Student: The target is a Type II toxin-antitoxin system PemK/MazF family toxin from Fusobacterium: MVKIEIVSIKKKFFQICDDSELLHNDDLKRPYLIILKLKYRGKKIDFAIPFRSNIPPSAKEWEFYPLPPNSTTKETYHHGLHFIKMFPIKKEYKEKFHTSKNEFFQKVIEAKIKRDLKLIVGKAQNYLIKYEEKIINEHSVNIDRIIKILDL

The starting minibinder is: SAEEREERLIAAFVELGDEFMRAEREARSPEDRKRRMREVYERGVARLRASGLLSPQAFRRKLALYLAAAYGPRAVAAVGLSPGFEVNDDDDQ

Folding the sequences together gives this model.
């Protein structure tokens, strides 16, 4: 049975890491998908990938995994998992995510992610390969700085 | 089991969601988008009626909630669902 881990990220993480490109979990409303033990610079590191309602239309196909839009998704924008905003994470900064209103839609989204989990992990891993090769978006999270801050 | 039926229903909505995303991606105009979304809706209704997973009324309610969450209230109207389905929301702006 495949399990996925969707969490919130504690405010303390964002206070410590203080990267302007990080998508914050303001008011505990942003979920993050956790992927364990991705390869990065010869190490296996846990990563968090934010859900984002408004990924710009200019985003390249390798930069995100698309989900059905939600009520806040602007025309031509994408709802999805935004890989350029992913970051290393430690267990202590994770906390429980609570969805409040669209329970059935959330169940459908989670089922879609479970179905496609191998693809999503592969795309996340490929993004990290591009990041190591400096083929990155100017709005990418600074992964190496966060690794240093977290002593990973 | 009831749990197995729920899983089958969710899986059907995953596939339906993929069809809506494709319809939106392939649409060439706002009117073409409405037509394509209605066609996806009609196919989904036919499949779920044939499956026996939900009564027609329960299916319309779940689909309305899904579309409202995924695409907003205009998408609910575009496929011909009633704007007066039972959920009363006092969250006006």
């Amino acid at each position: 049975m495949v399990k996925i881990e969707i969490v919130s990220i504690k405010k303390k993480f964002f206070q410590i890491c203080d990267d302007s490109e990080l998508l914050h979990n303001d008011d505990l409303k942003r979920p993050y998908l956790i992927i364990l033990k991705l390869k990065y610079r010869g190490k296996k590191i846990d990563f968090a990938i934010p859900f984002r309602s408004n990924i710009p239309p200019s985003a390249k196909e390798w930069e995100f995994y698309p989900l059905p839009p939600n009520s806040t998704t602007k025309e031509t924008y994408h709802h999805g998992l935004h890989f350029i905003k992913m970051f290393p994470i430690k267990k202590e900064y994770k906390e429980k995510f609570h969805t409040s209103k669209n329970e059935f839609f959330q169940k459908v989204i989670e089922a879609k992610i479970k179905r496609d989990l191998k693809l999503i992990v592969g795309k996340a891993q490929n993004y990290l390969i591009k990041y190591e090769e400096k083929i990155i978006n100017e709005h990418s999270v600074n992964i190496d700085r966060i690794i240093k801050i977290l002593d990973l | 089991s009831a749990e197995e039926r729920e899983e089958r229903l969710i899986a059907a909505f995953v596939e339906l969601g993929d069809e809506f995303m494709r319809a939106e991606r392939e649409a060439r105009s706002p009117e073409d988008r409405k037509r394509r979304m209605r066609e996806v809706y009609e196919r989904g209704v036919a499949r779920l009626r044939a499956s026996g997973l939900l009564s027609p009324q329960a299916f319309r309610r779940k689909l309305a909630l899904y579309l409202a969450a995924a695409y907003g209230p205009r998408a609910v109207a575009a496929v011909g669902l009633s704007p007066g389905f039972e959920v009363n929301d006092d969250d006006d702006q």

All structures and binding outcomes here are computed predictions, not measurements.

The first mutant carries p.Ile10Lys and p.Asp18Lys in binder helix 1. Ile10 rests against target Lys107 and Val108, while Asp18 forms salt bridges with target Lys112 and Arg115. Is the pair predicted to strengthen or weaken binding?

Tutor: Predicted to weaken it greatly. No reliable bound arrangement emerges. Both changes put positive charge beside positive target residues, so repulsion is a likely cause. The starting design remains the parent.

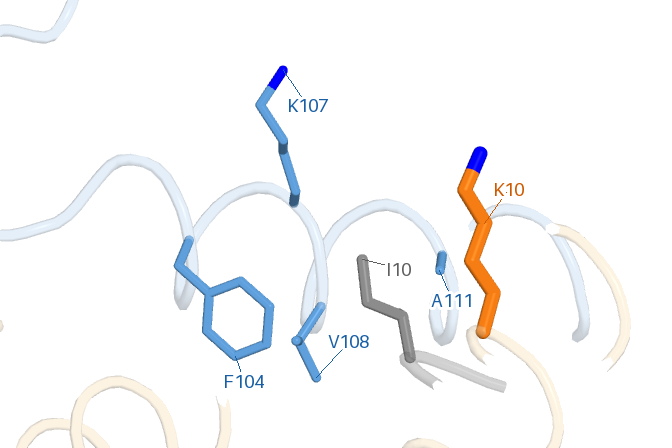
The site of p.Ile10Lys, with the old side chain gray, the new one orange, and target Phe104, Lys107, Val108 and Ala111 blue. Each close-up shows one of several predicted models, with close polar atoms joined by dashes; the text follows the consensus of the predictions, so the two can differ.

Student: In binder helix 3, Lys62 lies against target Phe104, and Ala68 grazes target Ser71. Which direction does predicted affinity move with p.Lys62Arg and p.Ala68Leu?

Tutor: Upward, and this mutant becomes the parent. Both positions keep their contacts, while binder Glu6 loses its salt bridge to target Lys107. Arginine's flat guanidinium group may suit the aromatic ring, but the contacts don't explain the gain or assign it to either change.

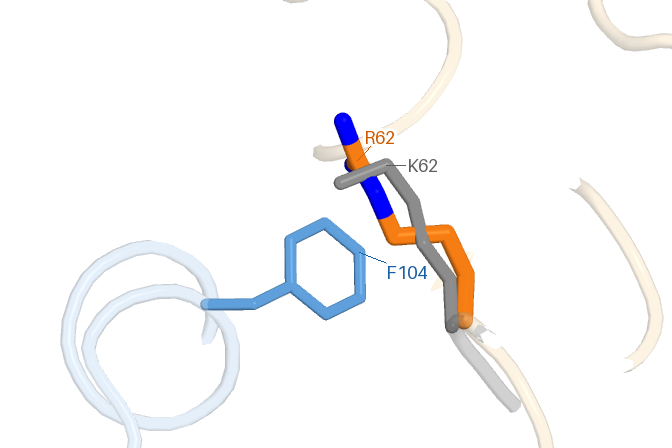
The change p.Lys62Arg beside target Phe104.

Student: Assume p.Ile10Val and p.Gln93Phe are introduced. Binder Ile10 meets target Lys107 and Val108; Gln93, at the binder's tail end, has no stable contact. Is binding predicted to drop?

Tutor: Yes, predicted to drop. Val10 keeps both partners, and the Glu6 salt bridge returns. Phe93 settles among target Ile6, Pro31, Phe51, Phe97, Phe105, Gln106 and Ile109, with a backbone hydrogen bond to target Asn70. Pinning down a flexible tail may be costly, or valine may fill its site less well. Despite the new contacts, the parent stays.

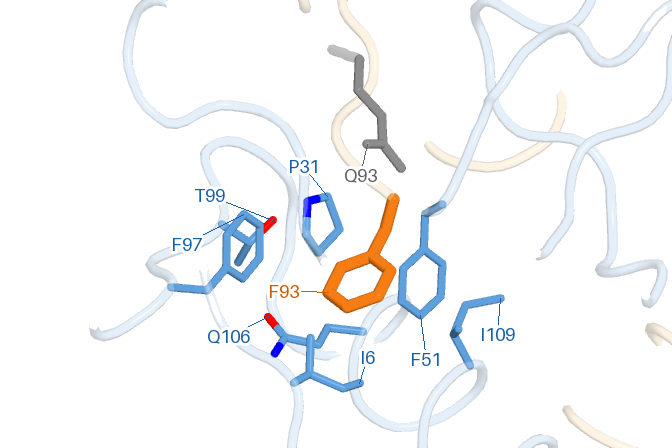
The change p.Gln93Phe, with the old binder overlaid on the new pose, among target residues including Phe51, Phe97 and Ile109.

Student: In the parent, Glu15 of helix 1 forms a salt bridge with target Arg115, and loop residue Phe85 has no lasting target contact. Is predicted binding preserved with p.Glu15Arg and p.Phe85Glu?

Tutor: Preserved and improved, by prediction, so this is the new parent. Neither new residue steadily touches the target, and the salt bridge is gone, leaving the gain unexplained by contacts.

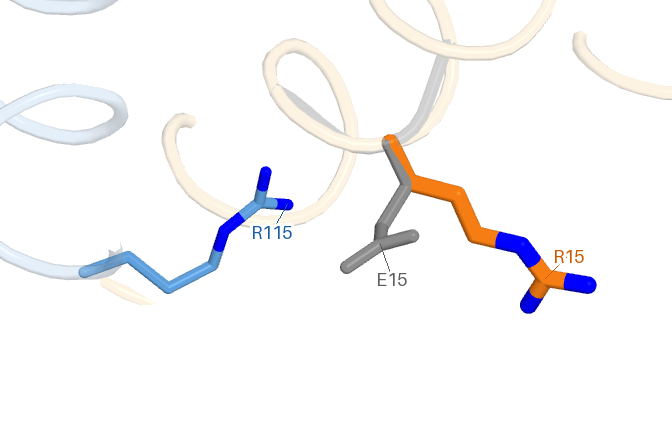
The change p.Glu15Arg near target Arg115.

Student: Binder Glu24, in helix 1, brushes target Pro69. Leu65, in helix 3, packs against target Phe104 and hydrogen-bonds through its backbone to target Asn102. Give a verdict on p.Glu24Asn with p.Leu65Asp: tighter, looser, or the same?

Tutor: Much looser, as modelled. Asn24 has no stable contact. Asp65 keeps the hydrogen bond but leaves Phe104, and binder Ala70 comes off target Pro69. A short, charged side chain is probably a poor cover for an aromatic ring.

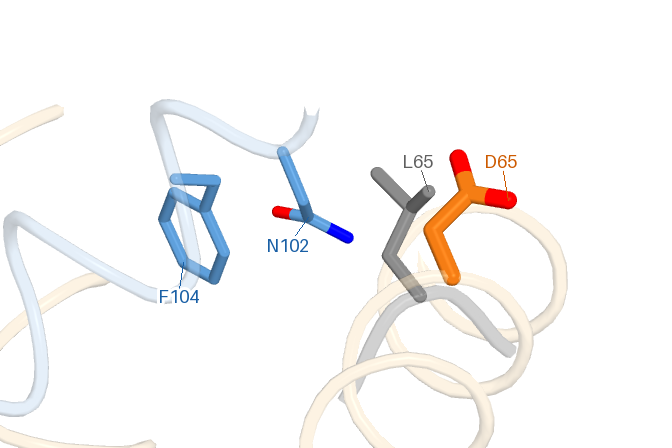
The change p.Leu65Asp with target Asn102 and Phe104.

Student: On the same parent, p.Leu65Asp now comes with p.Glu6Arg. Glu6, in binder helix 1, only skims target Phe104 and Lys107. Is this favourable or unfavourable for binding?

Tutor: Strongly unfavourable in the prediction. Asp65 again keeps only its backbone bond, and Arg6 sits close to the like charge of target Lys107. Lost packing and repulsion could both contribute.

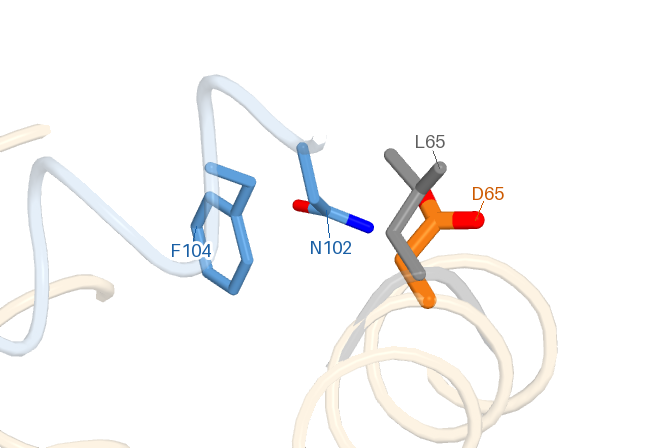
Target Asn102 and Phe104 around p.Leu65Asp.

Student: Next, p.Glu6Arg is paired with p.Asn88Ser, at a binder loop position without steady target contact. Is this predicted to strengthen or weaken binding?

Tutor: Predicted to weaken it sharply. Arg6 just reaches target Lys107, and Ser88 finds no partner. Binder Ala70 trades its packing on target Pro69 for a backbone hydrogen bond with target Asn70. Arg6 seems the likelier cause, being at the interface.

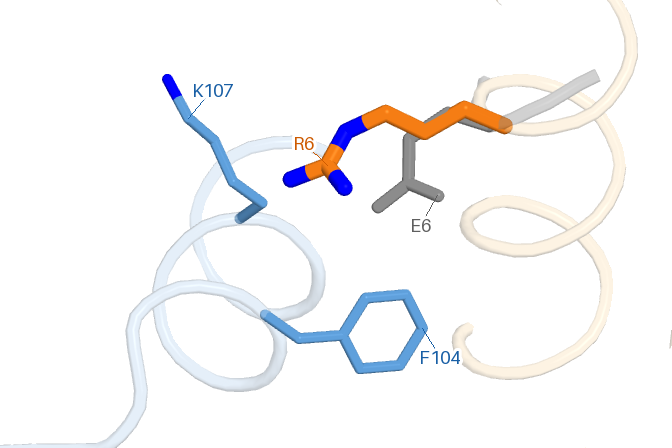
The change p.Glu6Arg with target Phe104 and Lys107.

Student: Ser51, in binder helix 2, also lacks a stable target contact. Which way does predicted affinity move with p.Glu6Arg and p.Ser51Ala?

Tutor: Far downward. Ala51 makes no steady contact, Arg6 grazes target Lys107, and binder Ala70 again leaves target Pro69. Arg6 is never tested alone, but its poor showing with different companions suggests that positive charge is unwelcome near that lysine.

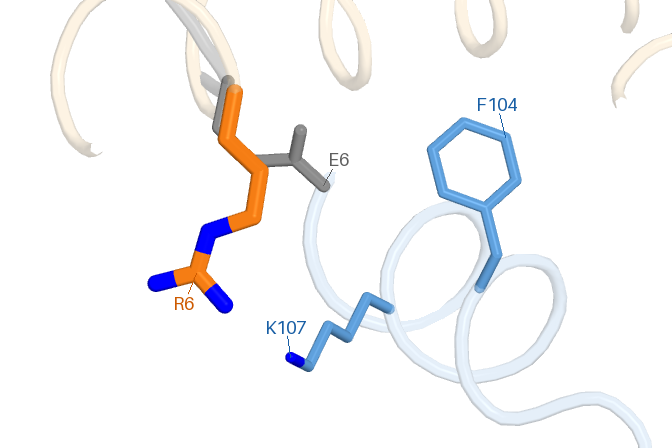
Target Phe104 and Lys107 beside p.Glu6Arg.

Student: Binder Met21, in helix 1, lies against target Pro66, Leu67, Pro68 and Lys112. Ala70, in helix 3, meets target Pro69 and Phe105. Assume p.Met21Phe and p.Ala70Leu are introduced. Is binding predicted to drop?

Tutor: Yes, predicted to drop steeply. The binder shifts: Phe21 touches target Leu67, Pro68 and Pro69, while Leu70 exchanges packing for a backbone bond with target Asn70. Contacts appear elsewhere, but hydrogen bonds to target Asn102 and Ser71 vanish. The added bulk probably fits poorly against this target loop.

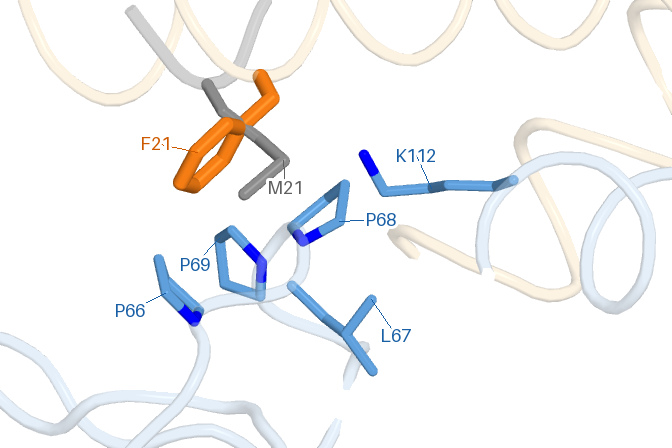
The change p.Met21Phe with target Pro66 through Pro69 and Lys112.

Student: In binder helix 3, Arg62 rests on target Phe104. Ala69 touches target Asn102 and Phe105 and shares a backbone hydrogen bond with target Ser71. Is binding preserved with p.Arg62His and p.Ala69Val?

Tutor: No, predicted binding is greatly reduced. His62 still meets Phe104, and Val69 keeps Ser71 and Phe105 but loses Asn102. Binder Leu65 now packs against that asparagine instead of hydrogen-bonding to it. Branched valine may crowd this close approach, though histidine could share the blame.

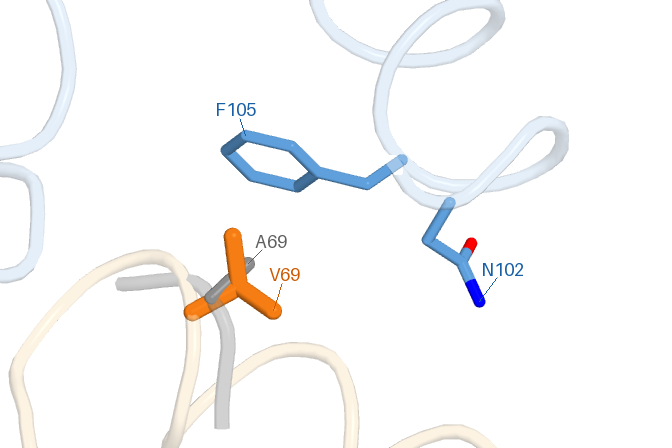
The change p.Ala69Val with target Asn102 and Phe105.

Student: Binder Tyr41, in helix 2, has no steady target contact, whereas Leu65 engages target Asn102 and Phe104. What is the verdict on p.Tyr41Lys with p.Leu65Asp: tighter, looser, or the same?

Tutor: Looser, as computed. Neither new residue holds a contact, although the Glu6 salt bridge returns and binder Val14 reaches target Arg115. The decline is milder than in the earlier Asp65 mutants, but again points to the lost leucine packing.

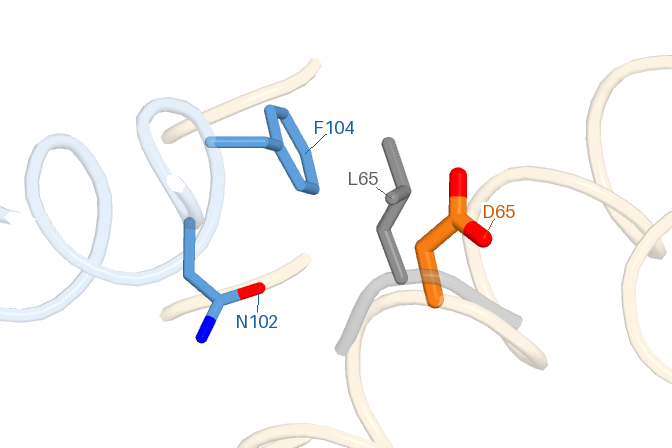
The site of p.Leu65Asp, showing target Asn102 and Phe104.

Student: Take p.Leu65Glu and p.Ala70Glu, replacing the binder's leucine on target Phe104 and its alanine on target Pro69 and Phe105. Favourable or unfavourable?

Tutor: Predicted to be very unfavourable. Glu65 touches target Phe105 instead of its old partners, and Glu70 has only a backbone bond with target Asn70. Binder Ala69 loses its bond to target Ser71. This largely nonpolar surface probably cannot repay the cost of stripping water from carboxylates.

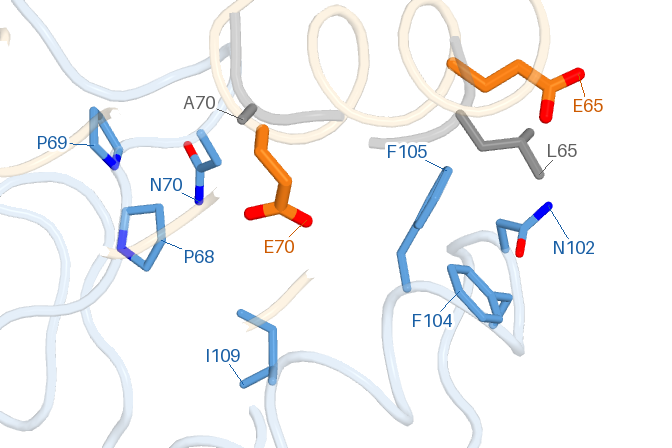
The changes p.Ala70Glu and p.Leu65Glu among target residues including Pro69, Asn70, Phe104 and Phe105.

Student: Binder Leu65 and Ala69 together contact target Ser71, Asn102, Phe104 and Phe105. Are p.Leu65Asp and p.Ala69Val jointly predicted to strengthen or weaken binding?

Tutor: Predicted to weaken it severely. Val69 retains alanine's contacts this time, but Asp65 merely brushes target Asn102. Losing the leucine's hold on Phe104 is again a plausible cause.

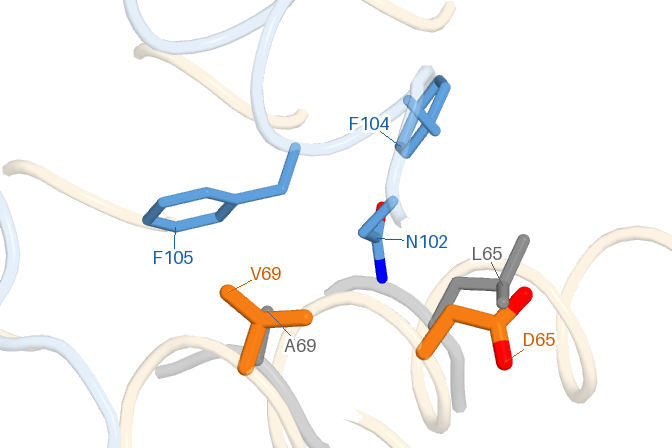
The changes p.Ala69Val and p.Leu65Asp with target Asn102, Phe104 and Phe105.

Student: Back in binder helix 1, Ile10 covers target Lys107 and Val108, and Met21 spans target Pro66 to Pro68 and Lys112. Where does predicted affinity go with p.Ile10Asp and p.Met21Ile?

Tutor: A long way down. The binder repositions, and its Ala70 loses its packing. Asp10 gains a salt bridge with Lys107 but gives up Val108, while Ile21 keeps the loop and loses Lys112. The new charge pair apparently cannot make up for the lost nonpolar fit.

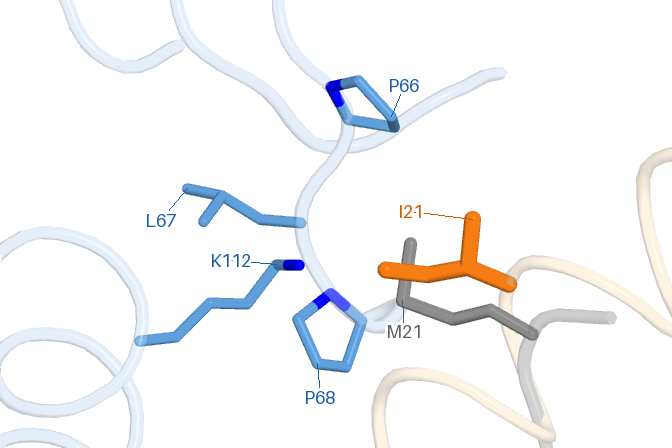
The change p.Met21Ile with target Pro66, Leu67, Pro68 and Lys112.

Student: Suppose binder helix 3 receives p.Leu65Val and p.Tyr71His. Leu65 contacts target Asn102 and Phe104, and Tyr71 leans on target Pro69. Is binding predicted to drop?

Tutor: Yes, predicted to drop heavily. His71 still meets Pro69, but Val65 loses Phe104 and the hydrogen bond, only skimming Asn102. Position 65 may need leucine's reach as well as its hydrophobicity, although histidine's effect cannot be separated out.

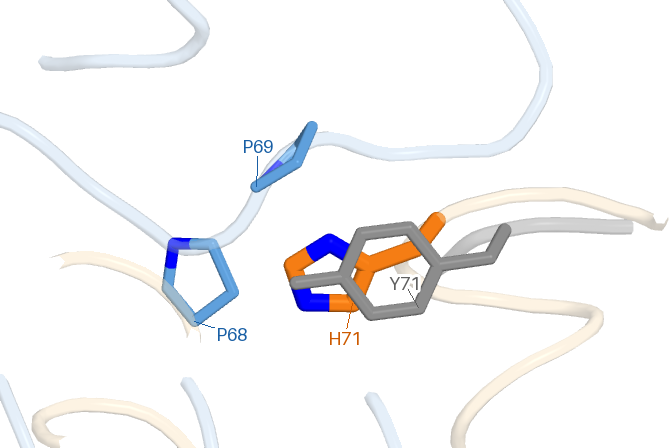
The change p.Tyr71His with target Pro68 and Pro69.

Student: In binder helix 1, Val14 nestles against target Val108, Ala111 and Lys112, while Glu6 lightly touches target Phe104 and Lys107. Is binding preserved with p.Glu6Ile and p.Val14Ser?

Tutor: No, it is predicted to fall substantially. Ile6 has no stable contact, and Ser14 replaces packing with hydrogen bonds to target Arg115 and the backbone of target Lys112. The binder moves, bringing its Arg15 near target Arg115. Lost nonpolar contact and repulsion probably outweigh the new bonds.

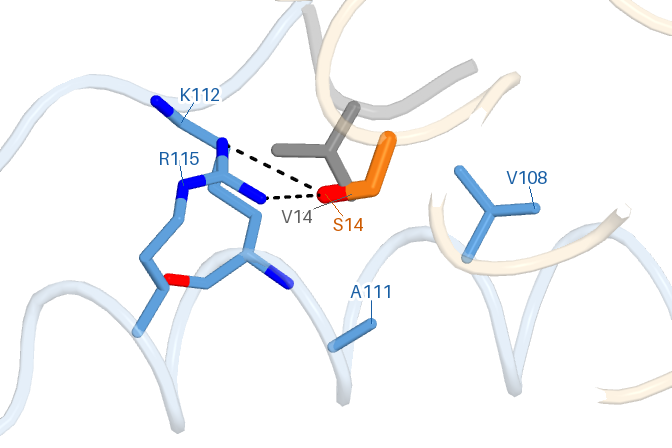
The change p.Val14Ser with target Val108, Ala111, Lys112 and Arg115.

Student: With binder Val14 in that same site and Tyr71 on target Pro69, are p.Val14Leu and p.Tyr71Leu favourable or unfavourable?

Tutor: Highly unfavourable, according to the prediction. Leu14 keeps target Ala111 and Lys112 but loses Val108. Leu71 stays on Pro69 and adds a backbone bond to it, while binder Leu65 loses its bond to target Asn102. Both replacements are hydrophobic, so shape probably matters at one or both sites.

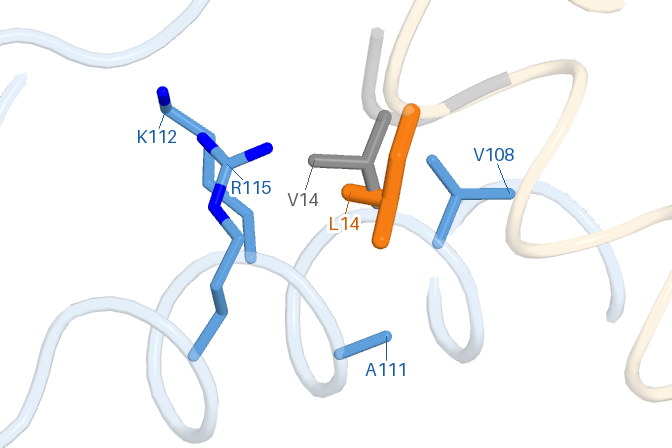
The change p.Val14Leu with target Val108, Ala111, Lys112 and Arg115.

Student: Which design comes out best overall?

Tutor: The parent carrying p.Lys62Arg, p.Ala68Leu, p.Glu15Arg and p.Phe85Glu. It is predicted to bind better than the start, with a confidently modelled interface. Its sequence is: SAEEREERLIAAFVRLGDEFMRAEREARSPEDRKRRMREVYERGVARLRASGLLSPQAFRRRLALYLLAAYGPRAVAAVGLSPGEEVNDDDDQ

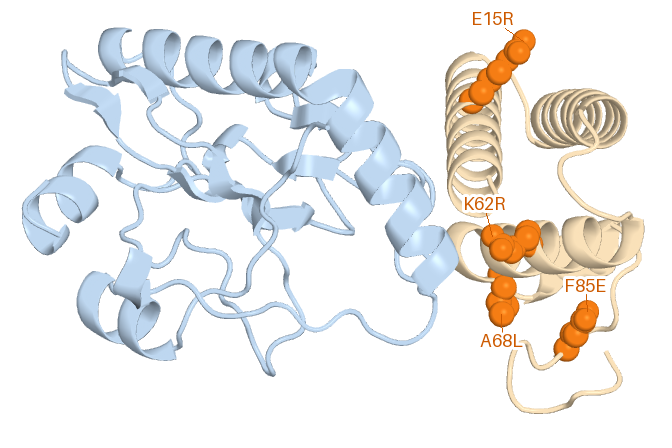
The whole final complex, with the target pale blue, the binder pale orange, and side chains that differ from the start as orange spheres.

Student: What does this target want from a binder?

Tutor: The predictions favour close nonpolar packing from helices 1 and 3. Binder Ile10, Phe13 and Val14 gather around target Val108, while Asp18 pairs with target Lys112 and Arg115. Binder Arg62 and Leu65 cover target Phe104, and binder Tyr66, Ala69 and Ala70 cover target Phe105. Met21 and Tyr71 lie along the target's proline-rich loop, and the backbones of Leu65 and Ala69 hydrogen-bond to target Asn102 and Ser71, respectively.

Because the changes come in pairs, preferences at single positions are inferences. The predictions favour leucine at 65, small side chains at 69 and 70, isoleucine at 10, valine at 14, flexible methionine at 21 and tyrosine at 71. They disfavour positive charge at 6, 10 and 18, acidic or small polar residues on the nonpolar patches, and extra bulk against the loop, even when such changes bring a new hydrogen bond or salt bridge.